The target was a ubiquinone-binding protein from Alphaproteobacteria.

Target sequence: MTVRQFSEVKELPYPAAALFEIISDVDNYAEFLPWCVASRVQERPDSNTMIADLKIGYGGMTETFASRVFLDRSELTVDTVQESGPFKHLESKWHILDRGENYSIVNFEIAFEFRSVLLESMMGAVFEAAAHKMIAAFEERAAALL

Starting antibody Fv, numbered sequentially along each chain: VH: EVQLQQSGPVLVKPGASVKISCKASGYNFKLFVMHWVRQSNGKSLEWIGRIIIIVDQASYKHNFKDKASLTVDKSSSTAYMELHSLTSEDSAVYYCARAALDYWGQGTTLTVSS VL: QAVVTQESALTTSPGETVTLTCRSSTGAVTTRKYVNWVQEKPDHLFTGLIAGTSVRMPGVPARFSGSLIGDKAALTITGAQTEDEAIYFCALHSRPSVVFGGGTKLTVL

In silico complex, binder last:
């Protein structure tokens, strides 16, 4: 089993604060992320931390995991680690750079490794495809909302 | 299910100000931008401005920067447009429209008459 | 100076495919801005069809599609229906402004 990594940077024609609010709104992820069957914030240990359950699916397969999400409103970052689920290691990072005049640079990074070869064989291609589509999905959401 | 209900028609004299309301229902009001548009002489549409409700940030077409003021009341899910220093050239039907221009209010007829 | 131009009128028949276009003025400026398509029915009823140039809004019939053709945005109706007789506006999103076209009157005979 190998650690898989992906990163993408893109300029988006939206205010940074608005993008941050959209990215941090985990309860609504299932409305627009096609690989996300269900999403729900279960706990808010403090104003900058969420624990969310996510159900991911493609075709006939689904897998549920819990994420711990850390928000930093001053730096405009959304950082995520697995709280429980099918991964040996999972972390992701969003970083939004304010470029003024309703422009932003959005940076997304993710690294993950499944707990077992069986889980990797079942879900690896779907989860990697989802990772590669993250910025595009949020860009489409922003176009609908903003 | 999604509805945008605007305030009724208004008749005013030149120089007056008016405030048009747009009450939203059937969706999460704060997540969506609200646009304001007017239709003059039955055909042409002119964008006035928008408010990004999430961050309470309004932007206006250049010629409306001193004419219009956009605000919201999140607790009542209501957007407002105040129009100032009205002239007969401002007589039109005014609409609110949700972010994607997907749902529109019914329109508010403004008549400015001496 | 920028003007968004649409055909003033088009006529089609039930079952035909018709394409409406939306062009920014000068012809020299190509933008990757968002284009929305809006339908006005005769009772002054406005409904959004397409957002983000190609994203069909929920509840909009599958016969409506949005695309880019060269430097123009296009709304295609595949298999037009008599109920599609309406005025169609395109709206070009150019930060922070939105510019509407003059509208295309579609007649379905």
């Amino acid at each position: 089993m190998t650690v898989r990594q992906f990163s993408e940077v893109k300029e988006l024609p939206y205010p940074a604060a608005a993008l941050f609010e959209i990215i941090s709104d985990v309860d609504n992820y299932a409305e627009f992320l096609p690989w996300c069957v269900a999403s729900r914030v279960q706990e808010r240990p403090d104003s900058n931390t969420m624990i969310a359950d996510l159900k991911i699916g493609y075709g006939g397969m689904t897998e549920t995991f819990a994420s711990r999400v850390f928000l930093d409103r001053s730096e405009l970052t959304v950082d995520t680690v697995q709280e429980s689920g099918p991964f040996k290691h999972l972390e992701s990072k969003w970083h939004i750079l304010d470029r003024g005049e309703n422009y932003s640079i959005v940076n997304f990074e993710i690294a993950f490794e499944f707990r077992s070869v069986l889980l990797e064989s079942m879900m690896g291609a779907v989860f990697e495809a989802a990772a590669h589509k993250m910025i595009a999905a949020f860009e489409e959401r922003a176009a609908a909302l903003l | 299910e999604v509805q945008l209900q605007q305030s009724g028609p208004v008749l005013v004299k030149p120089g007056a100000s008016v405030k048009i309301s747009c009450k939203a229902s059937g969706y999460n009001f704060k997540l969506f931008v609200m646009h304001w548009v007017r239709q003059s002489n039955g055909k042409s549409l002119e964008w006035i401005g928008r408010i990004i409700i999430i961050v309470d940030q309004a932007s206006y077409k250049h010629n409306f920067k001193d004419k219009a003021s956009l605000t919201v009341d999140k607790s009542s899910s209501t957007a407002y447009m105040e129009l100032h220093s009205l002239t007969s050239e401002d007589s039109a039907v005014y609409y609110c429209a949700r972010a994607a221009l997907d749902y529109w209010g019914q329109g508010t007829t403004l008549t400015v008459s001496s | 100076q920028a003007v968004v131009t649409q055909e003033s009128a088009l006529t089609t028949s039930p079952g035909e495919t018709v394409t409406l276009t939306c062009r920014s003025s000068t012809g020299a400026v190509t933008t990757r801005k968002y284009v929305n398509w809006v339908q006005e029915k005769p009772d002054h009823l406005f409904t959004g069809l397409i957002a983000g140039t190609s994203v069909r809004m929920p509840g909009v019939p599958a016969r409506f599609s949005g695309s880019l053709i060269g430097d123009k945005a296009a709304l295609t109706i595949t298999g037009a229906q008599t109920e599609d007789e309406a005025i169609y506006f395109c709206a070009l999103h150019s930060r922070p402004s939105v510019v509407f076209g003059g509208g295309t009157k579609l007649t379905v005979l």

Every structure and every effect on binding described here was computed rather than measured.

The first candidate was heavy L31F, in CDR-H1, where the leucine only grazed the target's Asp25, Asn28, Arg141 and Leu145. Predicted binding deteriorated after this swap. The complex could not be modelled reliably, leaving no new contacts to inspect, but a rigid aromatic ring was probably a poor match for such polar surroundings. The starting design remained the parent.

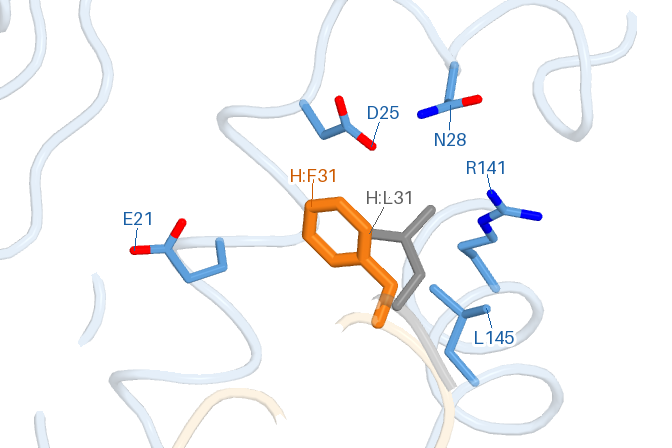
Heavy L31F, with the old side chain in gray, the new one in orange, and target Glu21, Asp25, Asn28, Arg141 and Leu145 in blue. Throughout, dashed lines are the polar contacts of just the one model drawn; the text follows the consensus of the predictions, so the two can differ.

Heavy L31E replaced the same loosely engaged leucine with an acid, near both Asp25 and Arg141 of the target. The predicted effect was weaker binding, and the swap was dropped. Again no trustworthy pose emerged. Repulsion from target Asp25 and nearby acidic groups may have outweighed any attraction to the arginine.

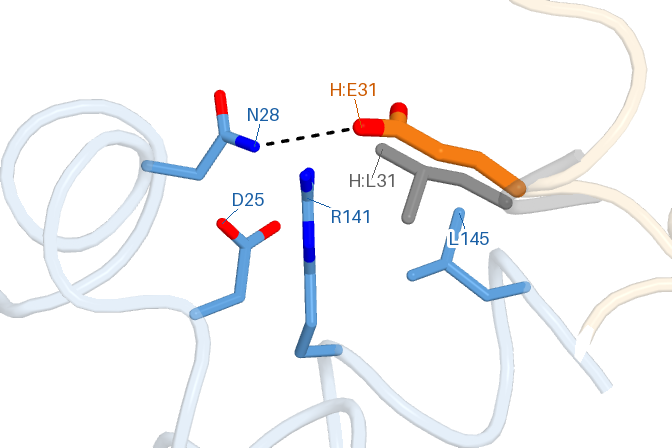
Heavy L31E beside target Asp25, Asn28, Arg141 and Leu145.

Heavy V33A shortened a CDR-H1 valine that lay against target Leu146 and made a backbone-to-backbone hydrogen bond with target Leu145. In this variant, predicted recognition of the target was greatly improved over the parent. Alanine kept both interactions, while heavy His35 gained a hydrogen bond to the backbone of target Leu146 and heavy Ile52 settled against target Ala18 and Leu146. Removing the valine's two methyl groups probably let the end of the target chain sit more snugly among the heavy-chain loops. This candidate became the parent.

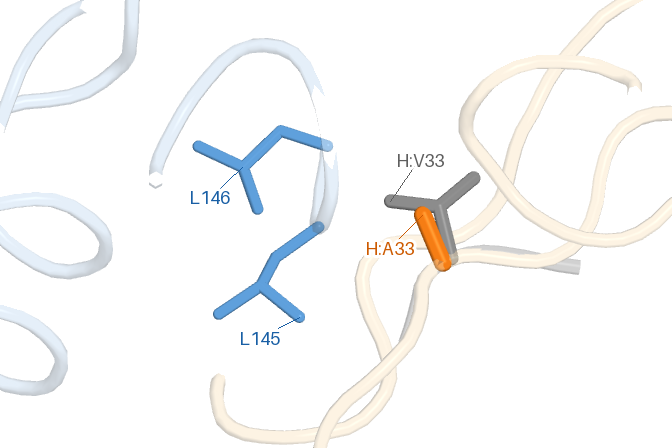
Heavy V33A with target Leu145 and Leu146.

Light Y34N changed a CDR-L1 tyrosine that leaned on target Tyr14 and hydrogen-bonded to target Glu139. Computed binding remained comparable, and the parent was kept. The asparagine made no lasting contact with the target, and heavy Ile52 lost its hold on target Ala18. The contacts did not explain why these losses cost so little.

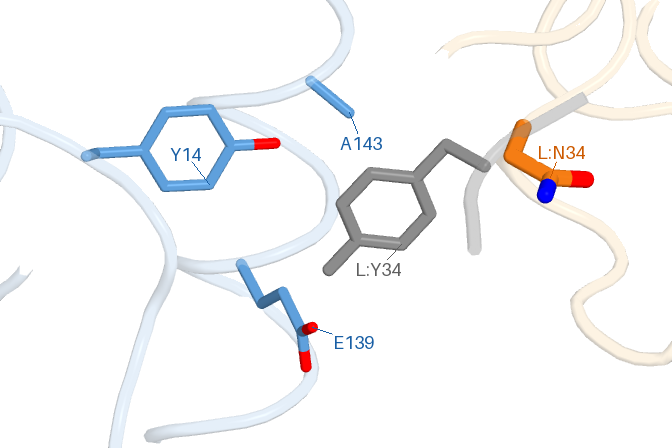
Light Y34N near target Tyr14, Glu139 and Ala143.

Heavy F32M exchanged the CDR-H1 ring resting on target Leu145 for a flexible hydrophobic chain. The predicted effect was weaker binding. Methionine only brushed target Ala144 and Leu145, and heavy Ala100 lost its packing against target Ala144. The broad, rigid ring seemed to support this part of the interface better, and it stayed.

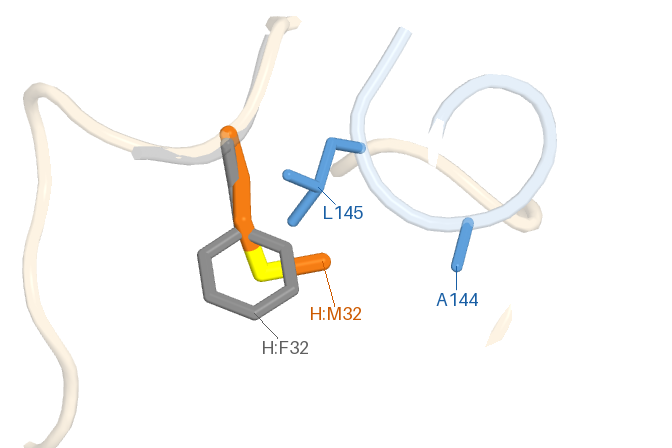
Heavy F32M with target Ala144 and Leu145.

The next candidate combined heavy I52K + light R32K. Heavy Ile52, in CDR-H2, sat among target Pro15, Ala18 and Leu146, whereas light Arg32, in CDR-L1, had no stable partner on the target. Modelled recognition was far poorer than in the parent, and neither swap was kept. No dependable structure was obtained. Placing a charged lysine in the hydrophobic patch was the more plausible cause, although the two swaps were not tested separately.

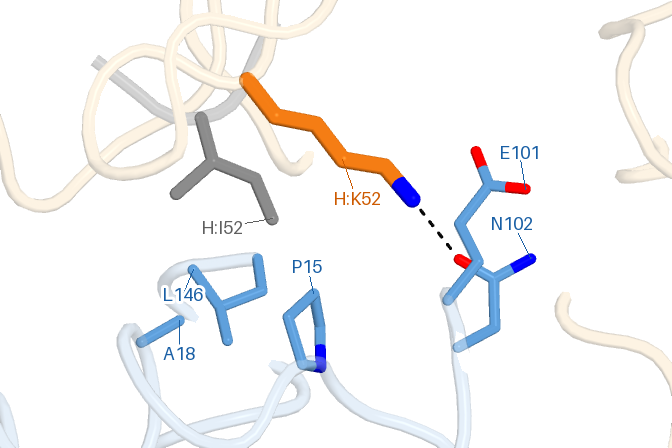
Heavy I52K among target Pro15, Ala18, Glu101, Asn102 and Leu146.

Heavy Q57T shortened a CDR-H2 glutamine that touched target Pro15. Predicted binding stayed about the same, so the parent stood. Threonine made no persistent contact with the target, which suggested that the glutamine's contact with the proline contributed little.

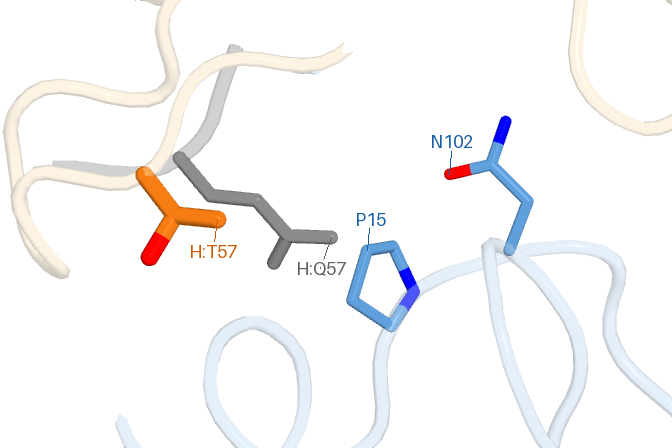
Heavy Q57T near target Pro15 and Asn102.

Heavy V55I added one carbon to a CDR-H2 valine lying against Ala17 and Ala18 on a target helix. The expected effect was stronger binding. Isoleucine held on to both alanines and also reached target Pro15, probably covering more of this nonpolar surface while preserving the valine's branched shape. The swap was carried forward.

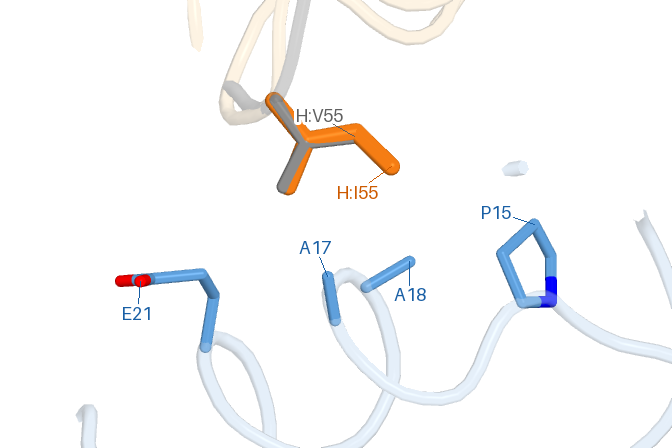
Heavy V55I with target Pro15, Ala17, Ala18 and Glu21.

Heavy L31K put a positive charge in place of the CDR-H1 leucine, which in this parent rested on target Leu145. Recognition of the target was predicted to improve. Lysine kept that contact and formed a salt bridge with target Glu31, while heavy Arg50 gained a hydrogen bond to the backbone of target Leu146. The salt bridge apparently outweighed the like charge of target Arg141 nearby. A preference for a flexible, basic side chain also fitted the earlier results with phenylalanine and glutamate. This candidate became the parent.

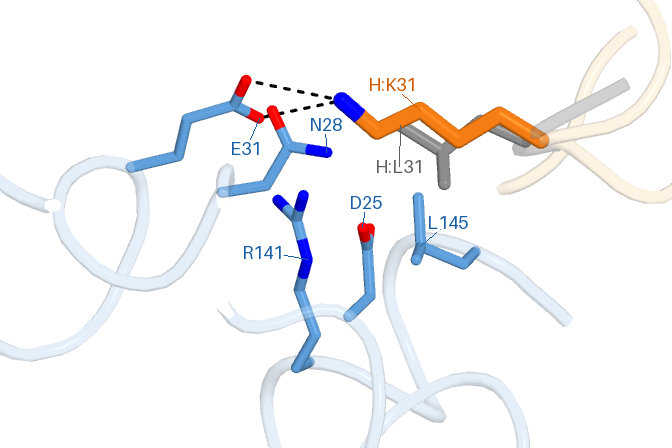
Heavy L31K among target Asp25, Asn28, Glu31, Arg141 and Leu145.

Heavy A33I enlarged the CDR-H1 alanine that touched target Leu146 and shared a main-chain hydrogen bond with target Leu145. Computed binding deteriorated sharply, and alanine was retained. The complex could not be placed with confidence. Since alanine had also far outperformed valine, the simplest reading was that this close approach of the two backbones left little room for a branched side chain.

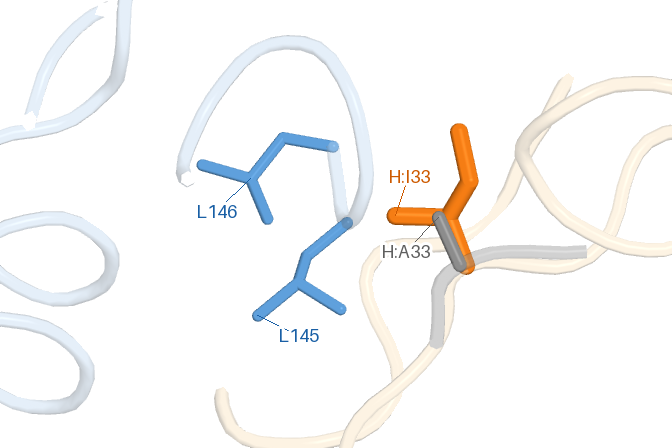
Heavy A33I with target Leu145 and Leu146.

Heavy I54R introduced arginine where a CDR-H2 isoleucine lay against target Glu21. The modelled effect was that binding weakened. Arginine kept the packing and made a salt bridge with that glutamate. Heavy Ser59 also gained a hydrogen bond to target Asn102, and light Tyr34 and Val55 met target Tyr14 and Glu140, respectively. However, heavy Arg50 lost its bond to the backbone of target Leu146, and heavy Ile55 came away from target Pro15. Those losses, along with the cost of taking water away from the charges, may have exceeded the gains. The parent was unchanged.

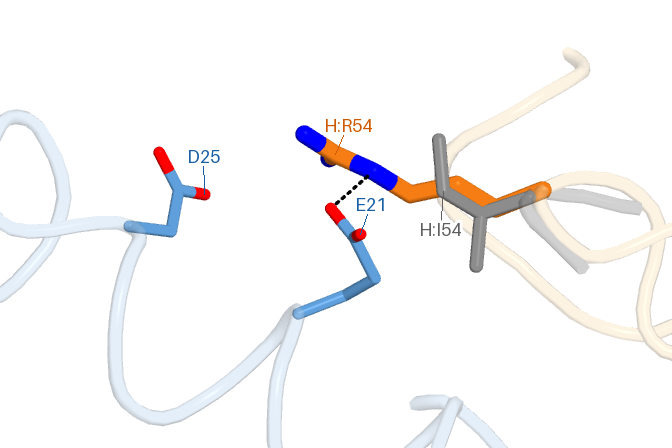
Heavy I54R beside target Glu21 and Asp25.

Light R95Q removed the charge from a CDR-L3 residue that contacted target Pro13 and Tyr14 and hydrogen-bonded to the latter. Predicted recognition was about equal to that of the parent, and the swap was not adopted. Glutamine still lay against both residues but lacked the hydrogen bond, so neither that bond nor the charge seemed essential.

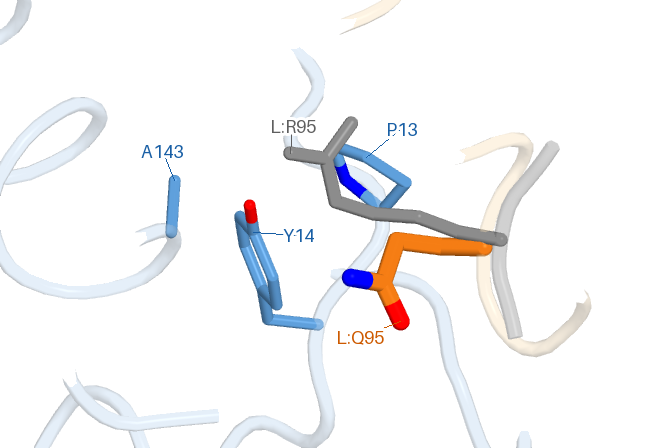
Light R95Q near target Pro13, Tyr14 and Ala143.

Heavy Q57F replaced the CDR-H2 glutamine, which by now both touched target Pro15 and hydrogen-bonded to the backbone of target Glu101. Modelled binding remained comparable. The ring packed against both residues without the hydrogen bond. Elsewhere, heavy Ser59 bonded to target Asn102 and light Arg95 lost contact with target Pro13. Together with the threonine result, this pointed to a tolerant position, and the glutamine stayed.

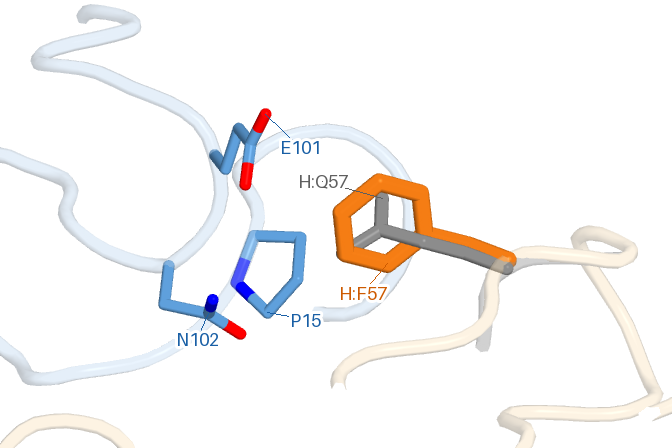
Heavy Q57F with target Pro15, Glu101 and Asn102.

Heavy A100D placed an acid in CDR-H3, where the alanine sat against target Ala144 and was hydrogen-bonded to it backbone to backbone. Binding was predicted to get neither stronger nor weaker. Aspartate kept the packing but not the bond, and heavy Arg50 let go of the target Leu146 backbone. In exchange, light Arg95 met target Ala143 and bonded to its backbone, and heavy Ser59 bonded to target Asn102. Gains and losses may simply have cancelled, and the parent was kept.

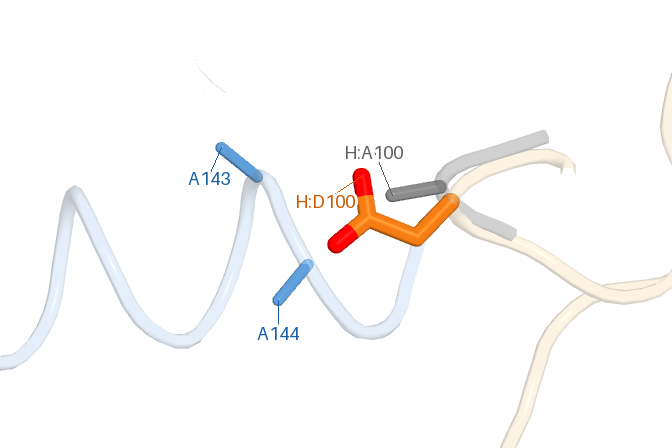
Heavy A100D beside target Ala143 and Ala144.

Heavy A99F put a large ring at the neighbouring CDR-H3 position, where alanine was tucked against target Leu145 and Leu146. In this variant, computed recognition was far poorer than in the parent, and the swap was discarded. There was no reliable pose to examine. Phenylalanine suits leucines chemically, so the likely problem was its size, crowding the space that they occupied.

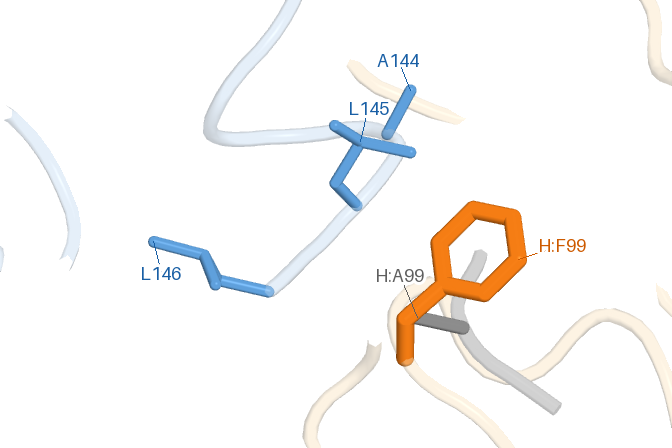
Heavy A99F with target Ala144, Leu145 and Leu146.

Light K33N changed a CDR-L1 lysine that had no consistent contact with the target. Predicted binding was much the same afterwards, and lysine was retained. Asparagine found no partner either. Hydrogen bonds appeared from heavy Ser59 to target Asn102 and from light Arg32 to the backbone of target Glu11, while heavy Arg50 lost its bond to target Leu146 and light Arg95 its contact with target Pro13. The swapped side chain itself appeared to matter little.

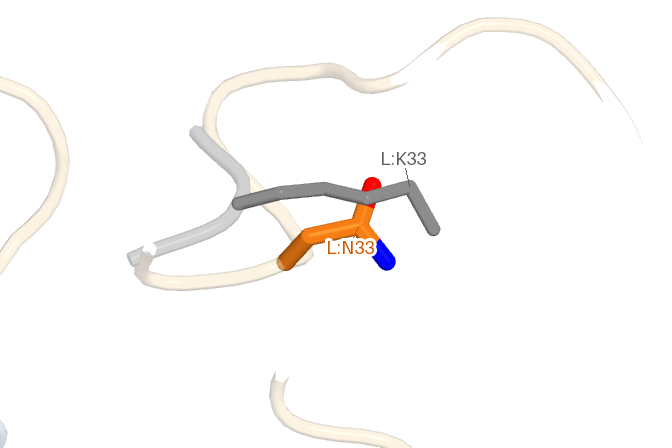
Light K33N, with no target residue close enough to be drawn.

Heavy S59P + light Y34H altered both chains. Heavy Ser59, in CDR-H2, only skimmed target Asn102, while light Tyr34, in CDR-L1, lay against target Glu139 and Ala143 and hydrogen-bonded to the glutamate. The predicted effect of the pair was stronger binding, and both swaps were kept. The pose shifted, with proline resting on target Asn102 and histidine fitting against target Pro13, Tyr14 and Glu139, hydrogen-bonded to the last two. Light Arg32, Val55 and His93 picked up target Glu11, Glu140 and Pro13, respectively. Meanwhile, heavy Ile55 and Gln57 left target Pro15, and heavy Arg50 lost a hydrogen bond to target Asn102. Closer engagement of the light chain probably accounted for the gain, but neither swap could be credited alone.

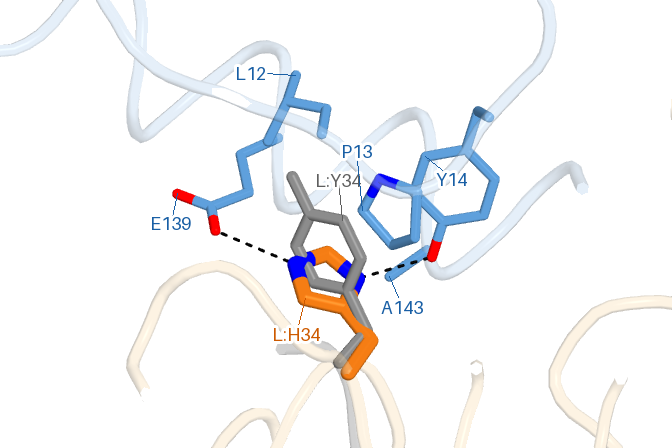
Light Y34H, with the old binder laid onto the new pose, among target Leu12, Pro13, Tyr14, Glu139 and Ala143.

That candidate was the best overall. It carried heavy L31K + V33A + V55I + S59P together with light Y34H, and was predicted to bind far better than the starting design, through a confidently modelled interface.

Final sequence: VH: EVQLQQSGPVLVKPGASVKISCKASGYNFKKFAMHWVRQSNGKSLEWIGRIIIIIDQAPYKHNFKDKASLTVDKSSSTAYMELHSLTSEDSAVYYCARAALDYWGQGTTLTVSS VL: QAVVTQESALTTSPGETVTLTCRSSTGAVTTRKHVNWVQEKPDHLFTGLIAGTSVRMPGVPARFSGSLIGDKAALTITGAQTEDEAIYFCALHSRPSVVFGGGTKLTVL

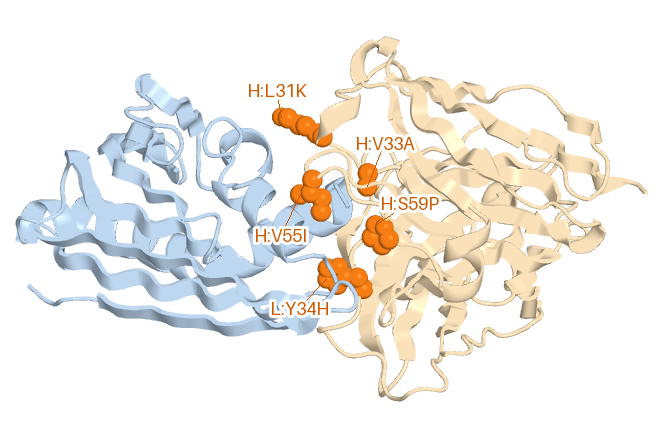
The whole final complex, with the target in pale blue, the binder in pale orange and the side chains that differ from the start as orange spheres.

Above all, the predictions favored a close fit around target Ala144, Leu145 and Leu146. That meant small alanines at heavy 33 and 99, an aromatic ring at heavy 32, and hydrogen bonds to the target backbone from heavy Ala33, His35 and Arg50. Along target Pro15, Ala17, Ala18 and Glu21, they favored hydrophobic isoleucines at heavy 52, 54 and 55, and at heavy 31 a lysine able to reach target Glu31. Proline at heavy 59 and histidine at light 34 were favored as a pair, with the histidine bridging target Tyr14 and Glu139. Heavy 57 and 100 and light 33 and 95 tolerated the swaps tried without benefiting from them.

The predictions argued most strongly against bulk at heavy 33 or 99 and, with less certainty, a charge at heavy 52. They also disfavored phenylalanine or glutamate at heavy 31, methionine at heavy 32, and arginine at heavy 54, even though it formed a salt bridge.